Biochemist: The target is the FKBP-type PPIase domain of FK506-binding protein 2 from Emericella nidulans: GDTVKMHYRGTLAEDGSQFDASYDRGTPFKFKLGAGRVIKGWDEGLLDMCVGEKRTLTIPPEYGYGDRGIGPIPGGATLIFQTELLEIE

The starting antibody Fv, numbered sequentially along each chain, is: VH: QVHLQQSGAELLRPGTSVKMSCKASGYSVTINGAGWTKQRPGHGLEWIGDIYSNTGKINYNEKFKGKATLTADKSSSTAYMQFSSLTSEDSAIYYCARGVFENLKYIYGAYWGQGTSVTVSS VL: DIILTQDELSNPVTSGESVSISCRSSKSFVDGGGNTRLNWFLQRPGQSPQLLIYLVSNRFSGVSDRFSGSGSGTDFTLEISRVKAEDVGVYYCQQTTNKHITFGGGTKLEIK

Computed backbone of the complex, before any changes:
């Protein structure tokens, strides 16, 4: 339920290719955790994270973007997110 | 800010091919690709396909399979679309468009190029 | 295979009025997470399309709060309040729920 600020880098597990990174935009991503504002793997995988913690998430497609994918992410992709919690508001 | 610069207008004969480009600039971008859309005079927008060079994903509208070929050059942040076997029906403006991730959801069409006019004449 | 149908506006719009633009789909396209990936674009005369609304009702960054989107199932609406001369152009709805992208036929907005 908390609002958090995160940096992250997302890559495809299959070949390591990057599809998104907050670092490249220079602005942390702010969202309400556990509220369905992000993919299921984030809402579940980022629970109990401490400020300053870095956490790597391996997200199967069921918890990510599913069999259809989205944009640069192919269907059925397993995702690797390197995350860093900056702030809890 | 993102800027998409497309190649200049083309006047071509039926039965030939054309290759047009779309170069992205203006910010650090993790996705280096483009979606392509056709607009004939007096008609609406028709999606052709998209290419995401970072992840290797390419999707085509079935109508344009075998007609359009999408490629990209990661080092120059440029995407290309080649059309083969041109006819008068291919006379149109061709736009490239790029999306962004927001809230881990991909938003198609956040940025658009200025369009490339293609005229196929006898 | 999702067809988006947009109606024509019957008359040019008076500046300052509100207008509703409809988009109907041939079938529902709600994904497993409950999201409908329906977007709205404006193409002003001689310009490239520009994104107004994504995911039915979210305004894209920098878009005036005079634009709002709504809808569910197969029926979607773009509302434009206090219509201005700069709003003239063609409005397209678009779906991206499947890996094939489709656009509606467009709705032309003119001011008398």
């Amino acid at each position: 339920g908390d609002t958090v600020k995160m940096h992250y880098r997302g890559t495809l597990a299959e070949d390591g290719s990057q599809f998104d990174a907050s670092y490249d935009r220079g602005t942390p991503f702010k969202f309400k955790l556990g509220a369905g504002r992000v993919i299921k793997g984030w809402d579940e995988g980022l629970l109990d994270m401490c400020v300053g913690e870095k956490r790597t998430l391996t997200i199967p497609p069921e918890y990510g973007y599913g069999d259809r994918g989205i944009g640069p992410i192919p269907g059925g992709a397993t995702l690797i997110f390197q995350t860093e919690l900056l702030e809890i508001e | 800010q993102v800027h998409l610069q497309q190649s200049g207008a083309e006047l071509l004969r039926p039965g030939t091919s054309v290759k047009m480009s779309c170069k992205a600039s203006g910010y650090s971008v993790t996705i280096n690709g483009a979606g392509w859309t056709k607009q004939r005079p007096g008609h609406g927008l028709e999606w052709i396909g998209d290419i995401y060079s970072n992840t290797g994903k390419i999707n085509y509208n079935e109508k344009f399979k075998g007609k359009a070929t999408l490629t990209a050059d990661k080092s120059s942040s440029t995407a290309y679309m080649q059309f083969s076997s041109l006819t008068s029906e291919d006379s149109a403006i061709y736009y490239c468009a790029r999306g962004v991730f927001e809230n881990l959801k991909y938003i198609y069409g956040a940025y658009w190029g200025q369009g490339t006019s293609v005229t196929v004449s006898s | 295979d999702i067809i988006l149908t947009q109606d024509e506006l019957s008359n040019p719009v008076t500046s300052g009025e509100s207008v509703s633009i409809s988009c109907r789909s041939s079938k529902s396209f709600v994904d497993g997470g409950g999201n409908t990936r329906l977007n709205w674009f404006l193409q002003r005369p001689g310009q490239s399309p520009q994104l107004l609304i994504y995911l039915v009702s979210n305004r894209f960054s920098g878009v005036s709060d005079r634009f709002s989107g709504s809808g569910s199932g197969t029926d979607f609406t773009l509302e434009i309040s206090r219509v201005k001369a700069e709003d003239v152009g063609v409005y397209y709805c678009q779906q991206t729920t499947n890996k094939h992208i489709t656009f509606g036929g467009g709705t032309k907005l003119e001011i008398k």

Structural biologist: Every structure and binding outcome here is computed rather than measured.

Biochemist: The first candidate carries VH Y52D and VH N103L. Is it tighter, looser or the same?

Structural biologist: Much looser, by prediction. In the starting design, VH Y52 in CDR-H2 lies against target G71 and P72, and VH N103 in CDR-H3 against target F29. The candidate cannot be placed reliably, so its contacts are unknown. Aspartate plausibly suits a glycine-proline surface poorly, but either mutation could be responsible.

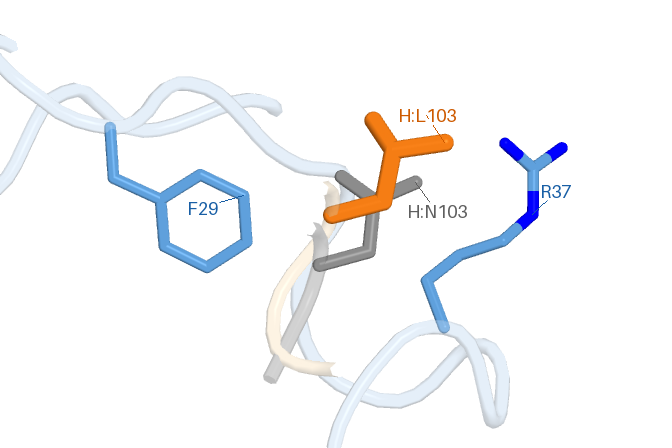
VH N103L, overlaid on the earlier pose, with the old side chain gray, the new one orange, and target F29 and R37 blue. These views use one predicted model apiece and draw its polar contacts as dashes; only those that persist from model to model count as bonds in the text.

Biochemist: I need something at least as good as the incumbent, our best design so far. Does VH S28H with VH N103W clear that bar?

Structural biologist: Yes, it is predicted to match it. VH 28 in CDR-H1, previously without a stable contact, now reaches target R25. The tryptophan keeps target F29 and adds target R37. Position 103 seems to have room for bulk, but the starting design stays.

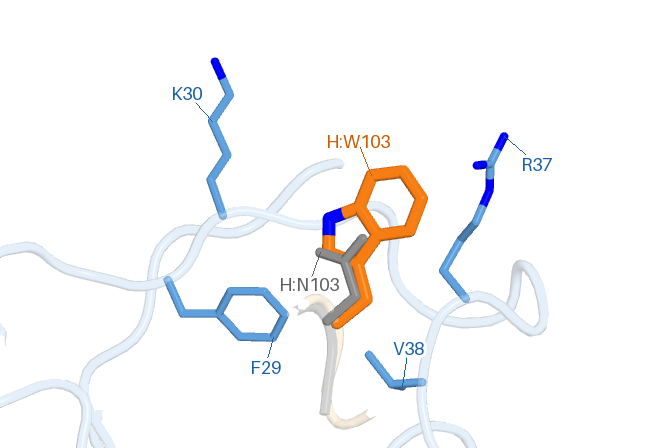
VH N103W beside target F29, K30, R37 and V38.

Biochemist: Would you expect VH S28Q with VH N54S to bind less well?

Structural biologist: No, I expect comparable binding. The glutamine only grazes target R25. In CDR-H2, serine brushes target S17 and Q18 as asparagine does, and P72 too. Such glancing contacts probably contribute little, and neither mutation is kept.

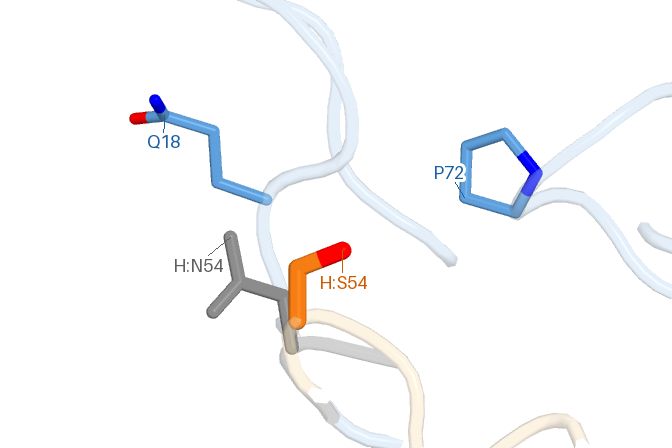
VH N54S with target Q18 and P72.

Biochemist: What is the verdict on VH N103E with VH L104D?

Structural biologist: Looser, in the prediction. Glutamate preserves the contact with target F29. VH L104, however, fills a hydrophobic pocket of target Y8, F29, V38, I39, W42 and F81. Aspartate retains V38, I39 and the backbone hydrogen bond to target Y65, and bonds to the I39 backbone, but loses the aromatic walls. Putting a charge in that pocket is the likelier cost.

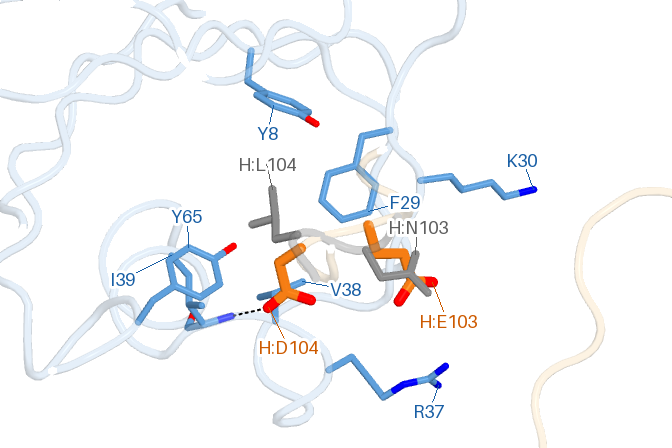
VH L104D and N103E among target Y8, F29, R37, V38, I39 and Y65.

Biochemist: Does VH I31R with VH N103D measure up to the incumbent?

Structural biologist: Yes, the two are predicted to be level. Neither residue at VH 31, in CDR-H1, engages the target consistently. The aspartate stays against target F29 and forms a salt bridge with target R37, perhaps too exposed to pay off. Negative charge thus looks tolerable at 103, though we still keep the starting design.

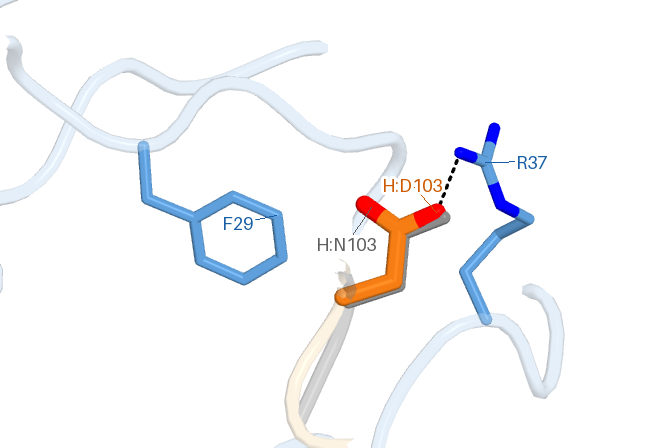
VH N103D near target F29 and R37.

Biochemist: Should I anticipate weaker binding from VH T55I with VL G32E?

Structural biologist: No, better binding is anticipated. VH T55 in CDR-H2 touches target L12, F19 and P72 and hydrogen-bonds to the P72 backbone. Isoleucine instead rests on P72 and P74, a nonpolar match, while VH N54 takes over that bond. VH T30 gains target Q18 and F19, although VH K57 leaves P72.

In CDR-L1, glutamate replaces an unengaged glycine, meeting target G66 and bonding to the backbone of D67 and R68, despite D67's like charge. I cannot divide the credit, and both mutations enter the incumbent.

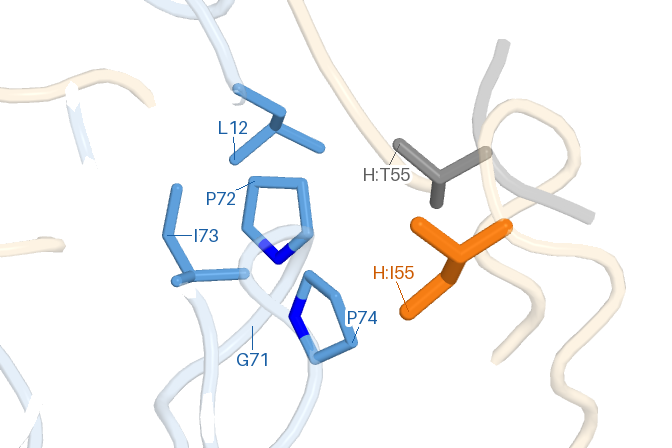
VH T55I, with the binders superimposed, beside target L12, G71, P72, I73 and P74.

Biochemist: Tighter, looser or the same for VH Y27I with VH N54D?

Structural biologist: Predicted looser, so both are dropped. VH 27 in CDR-H1 has no lasting contact either way. Aspartate at 54 loses the bond to target P72, plausibly because it cannot donate a hydrogen to a backbone carbonyl. VH T30 also lets go of target Q18 and F19, and VH N32 of P72.

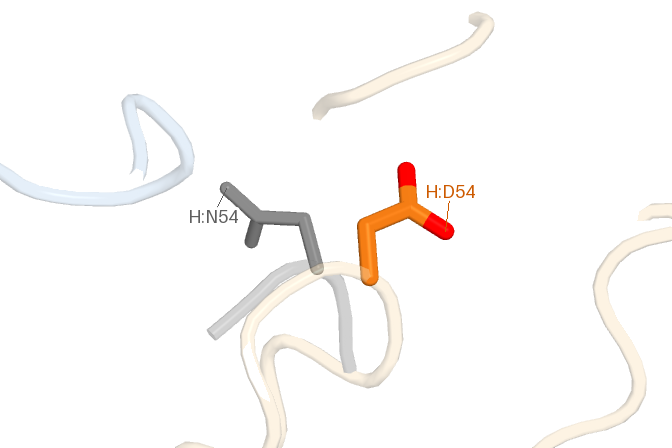
VH N54D, with the binders superimposed and no target residue close enough to draw.

Biochemist: Is VH Y27I with VL R37Y at least as good as the incumbent?

Structural biologist: Yes, it is a predicted tie, and the incumbent stays. VH 27 remains unengaged, and tyrosine in CDR-L1 leans on target I70 as arginine does. The antibody resettles, losing the VH T30 and N54 contacts but gaining others with target L12, V38 and R68. Tolerance of Y27I here points toward N54D as the previous candidate's problem.

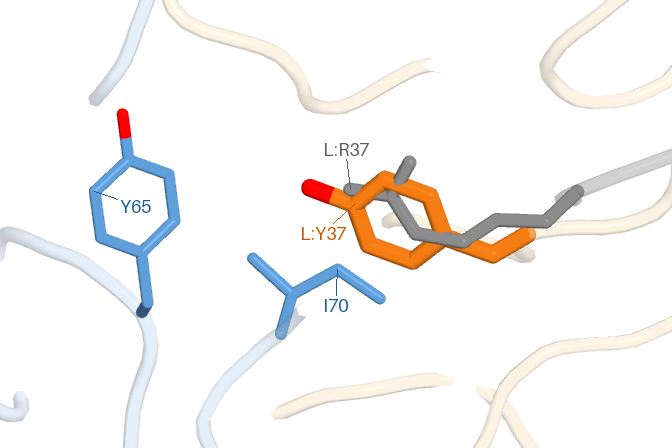
VL R37Y beside target Y65 and I70.

Biochemist: Would VH Y52R with VL R37F be expected to bind less well?

Structural biologist: Yes, far weaker binding is expected. Arginine swaps the ring's contact with target G71 and P72 for a hydrogen bond to the G71 backbone, and phenylalanine only skims target I70. The binder moves, gaining target Y8 and R25, but VH I55 leaves P72 and VH T30 disengages. Both replacements of Y52 accompany large losses, suggesting its ring matters, though neither comes alone.

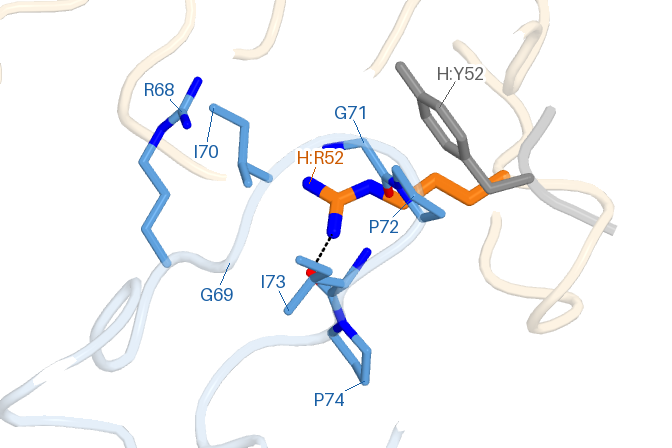
VH Y52R along the target loop from R68 to P74.

Biochemist: What is your call on VH Y27L with VH L104P?

Structural biologist: Much looser, as modelled. The new leucine just brushes target D24. Proline at 104 keeps only target V38, giving up Y8, W42, F81 and the bond to Y65. The binder repositions, with new CDR-H1 bonds to target Q18 and D24. Like aspartate, proline seems unable to fill the pocket, and it may also distort CDR-H3.

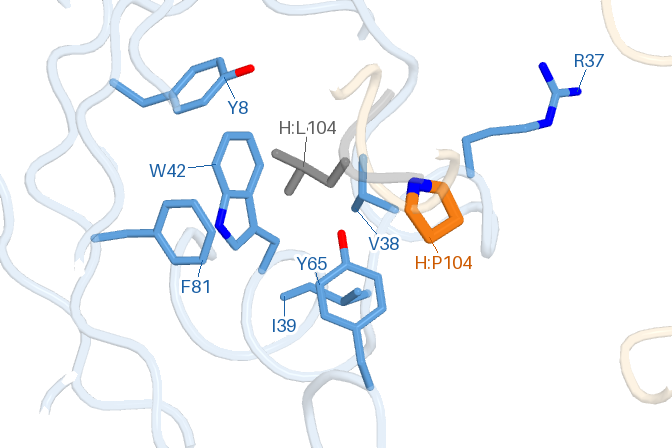
VH L104P with target Y8, V38, I39, W42, Y65 and F81.

Biochemist: Does VH N32Y with VL G33L meet the incumbent's standard?

Structural biologist: Yes, and it is predicted to surpass it. VH N32 in CDR-H1 touches target P72. Tyrosine keeps that, adds F19 and bonds to the Q18 and F19 backbone, while VH T30 loses its hold there. In CDR-L1, leucine replaces a free glycine and lies against target Y65, a reasonable hydrophobic pairing. CDR-H3 gains target Y8 and R25, while VL N98 leaves target R68. Either mutation could drive the gain, and both carry forward.

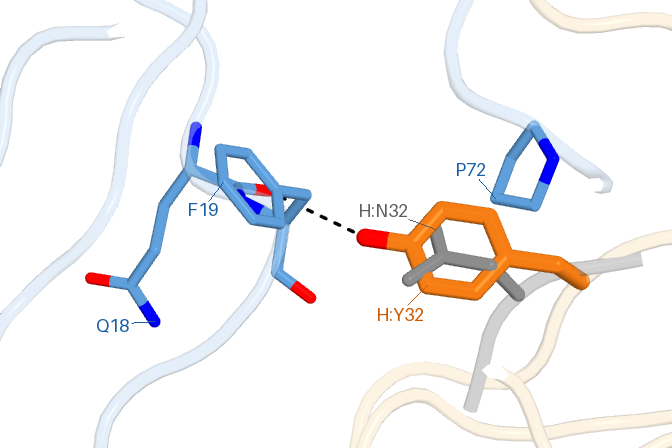
VH N32Y beside target Q18, F19 and P72.

Biochemist: Do you anticipate a loss of binding with VH E102I and VH K105R?

Structural biologist: Yes, a large predicted loss. Both sit in CDR-H3. Isoleucine still touches target R25 but lacks glutamate's complementary charge. Position 105 stays marginal, grazing target F29 and R37 instead of R37 and Y65. The Fv reorients, and VH Y32 loses target Q18 and F19, though VL L33 reaches target V38. The missing charge may matter, but these contacts do not fully explain the drop.

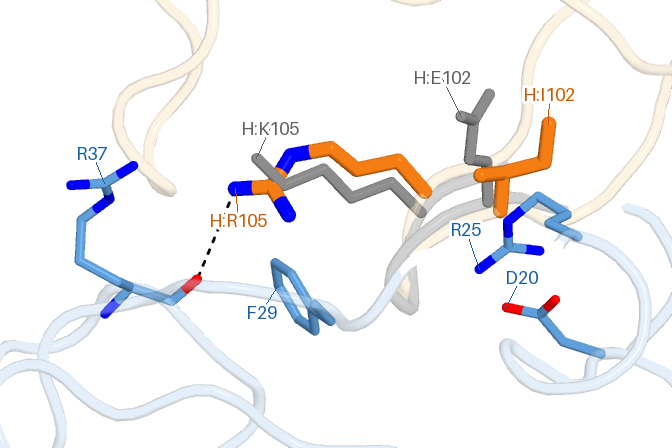
VH E102I and K105R near target D20, R25, F29 and R37.

Biochemist: Is VH G109M with VL N35D tighter, looser or the same?

Structural biologist: The same, by prediction. Neither site, in CDR-H3 and CDR-L1 respectively, holds the target before or after. VH Y32 loses its bond to the target F19 backbone without evident cost, and the incumbent stands.

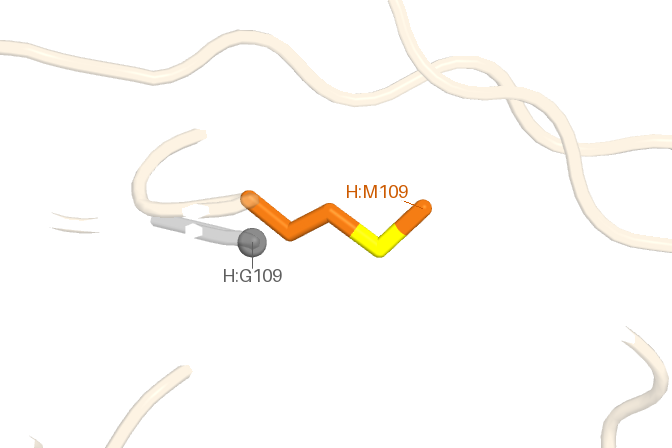
VH G109M, with no target residue near enough to show.

Biochemist: Does VH I58T with VL N35D clear the bar?

Structural biologist: Yes, it is computed to match the incumbent, which stays. VH 58 in CDR-H2 and VL 35 make no persistent contact in either form. Neighboring VH K57 loses its bond to the target G71 backbone, so that bond may be dispensable.

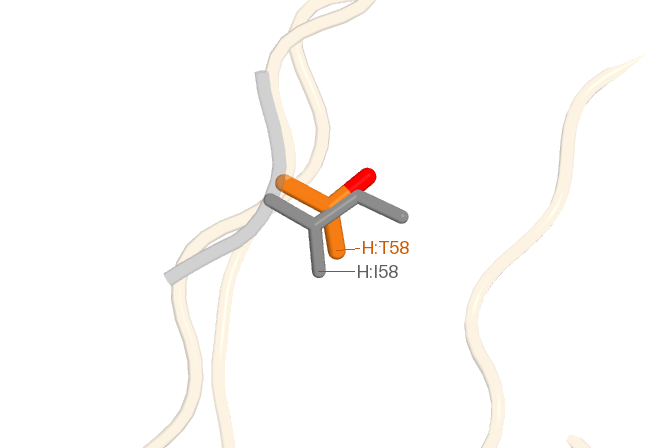
VH I58T, with no target residue within drawing range.

Biochemist: Would you expect VH Y32S with VH G109M to bind less well?

Structural biologist: No, I expect better binding, and both are kept. Serine retains target P72 but gives up Q18 and F19, which VH T30 reclaims. Methionine still has no stable contact, and its earlier pairing is neutral, so serine is the likelier contributor, perhaps by making room for T30. That also hints that VL G33L, rather than the tyrosine, explains their joint gain.

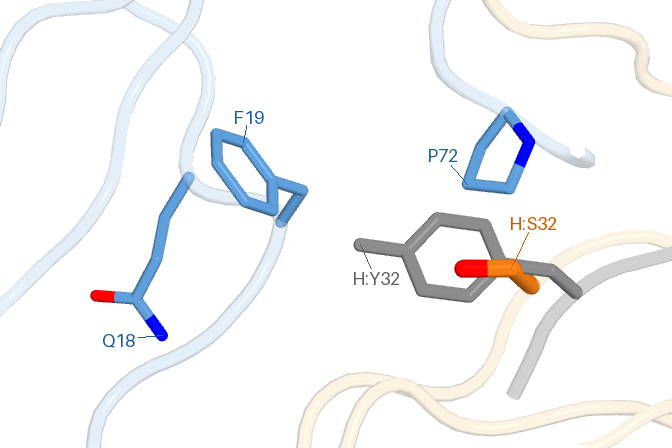
VH Y32S with target Q18, F19 and P72.

Biochemist: Which design is best overall?

Structural biologist: That one, with a confidently modelled interface and far better predicted binding than the start. It carries VH N32S, T55I and G109M with VL G32E and G33L: VH: QVHLQQSGAELLRPGTSVKMSCKASGYSVTISGAGWTKQRPGHGLEWIGDIYSNIGKINYNEKFKGKATLTADKSSSTAYMQFSSLTSEDSAIYYCARGVFENLKYIYMAYWGQGTSVTVSS VL: DIILTQDELSNPVTSGESVSISCRSSKSFVDELGNTRLNWFLQRPGQSPQLLIYLVSNRFSGVSDRFSGSGSGTDFTLEISRVKAEDVGVYYCQQTTNKHITFGGGTKLEIK

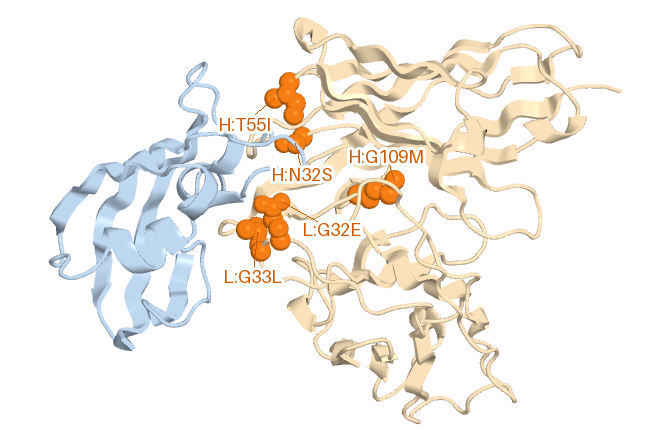
The final complex, with the target pale blue, the binder pale orange and side chains that differ from the start as orange spheres.

Biochemist: So what does this target want from a binder?

Structural biologist: The predictions favor leucine at VH 104 in the pocket of target Y8, F29, V38, W42 and F81. They favor rings at VH 52, 101 and 106 and isoleucine at VH 55 around the target's I70 to P74 loop, with a hydrogen-bond donor at VH 54. A small residue at VH 32 appears to let VH T30 reach target Q18 and F19. Glutamate at VH 102 faces target R25, glutamate at VL 32 bonds to the target D67 and R68 backbone, and leucine at VL 33 covers target Y65. VH 103 tolerates varied side chains.

Because the mutations come in pairs, individual assignments remain inferences. With that caution, the predictions argue against aspartate or proline at VH 104, a charged residue at VH 52, aspartate at VH 54, and changing VH E102 and K105 together.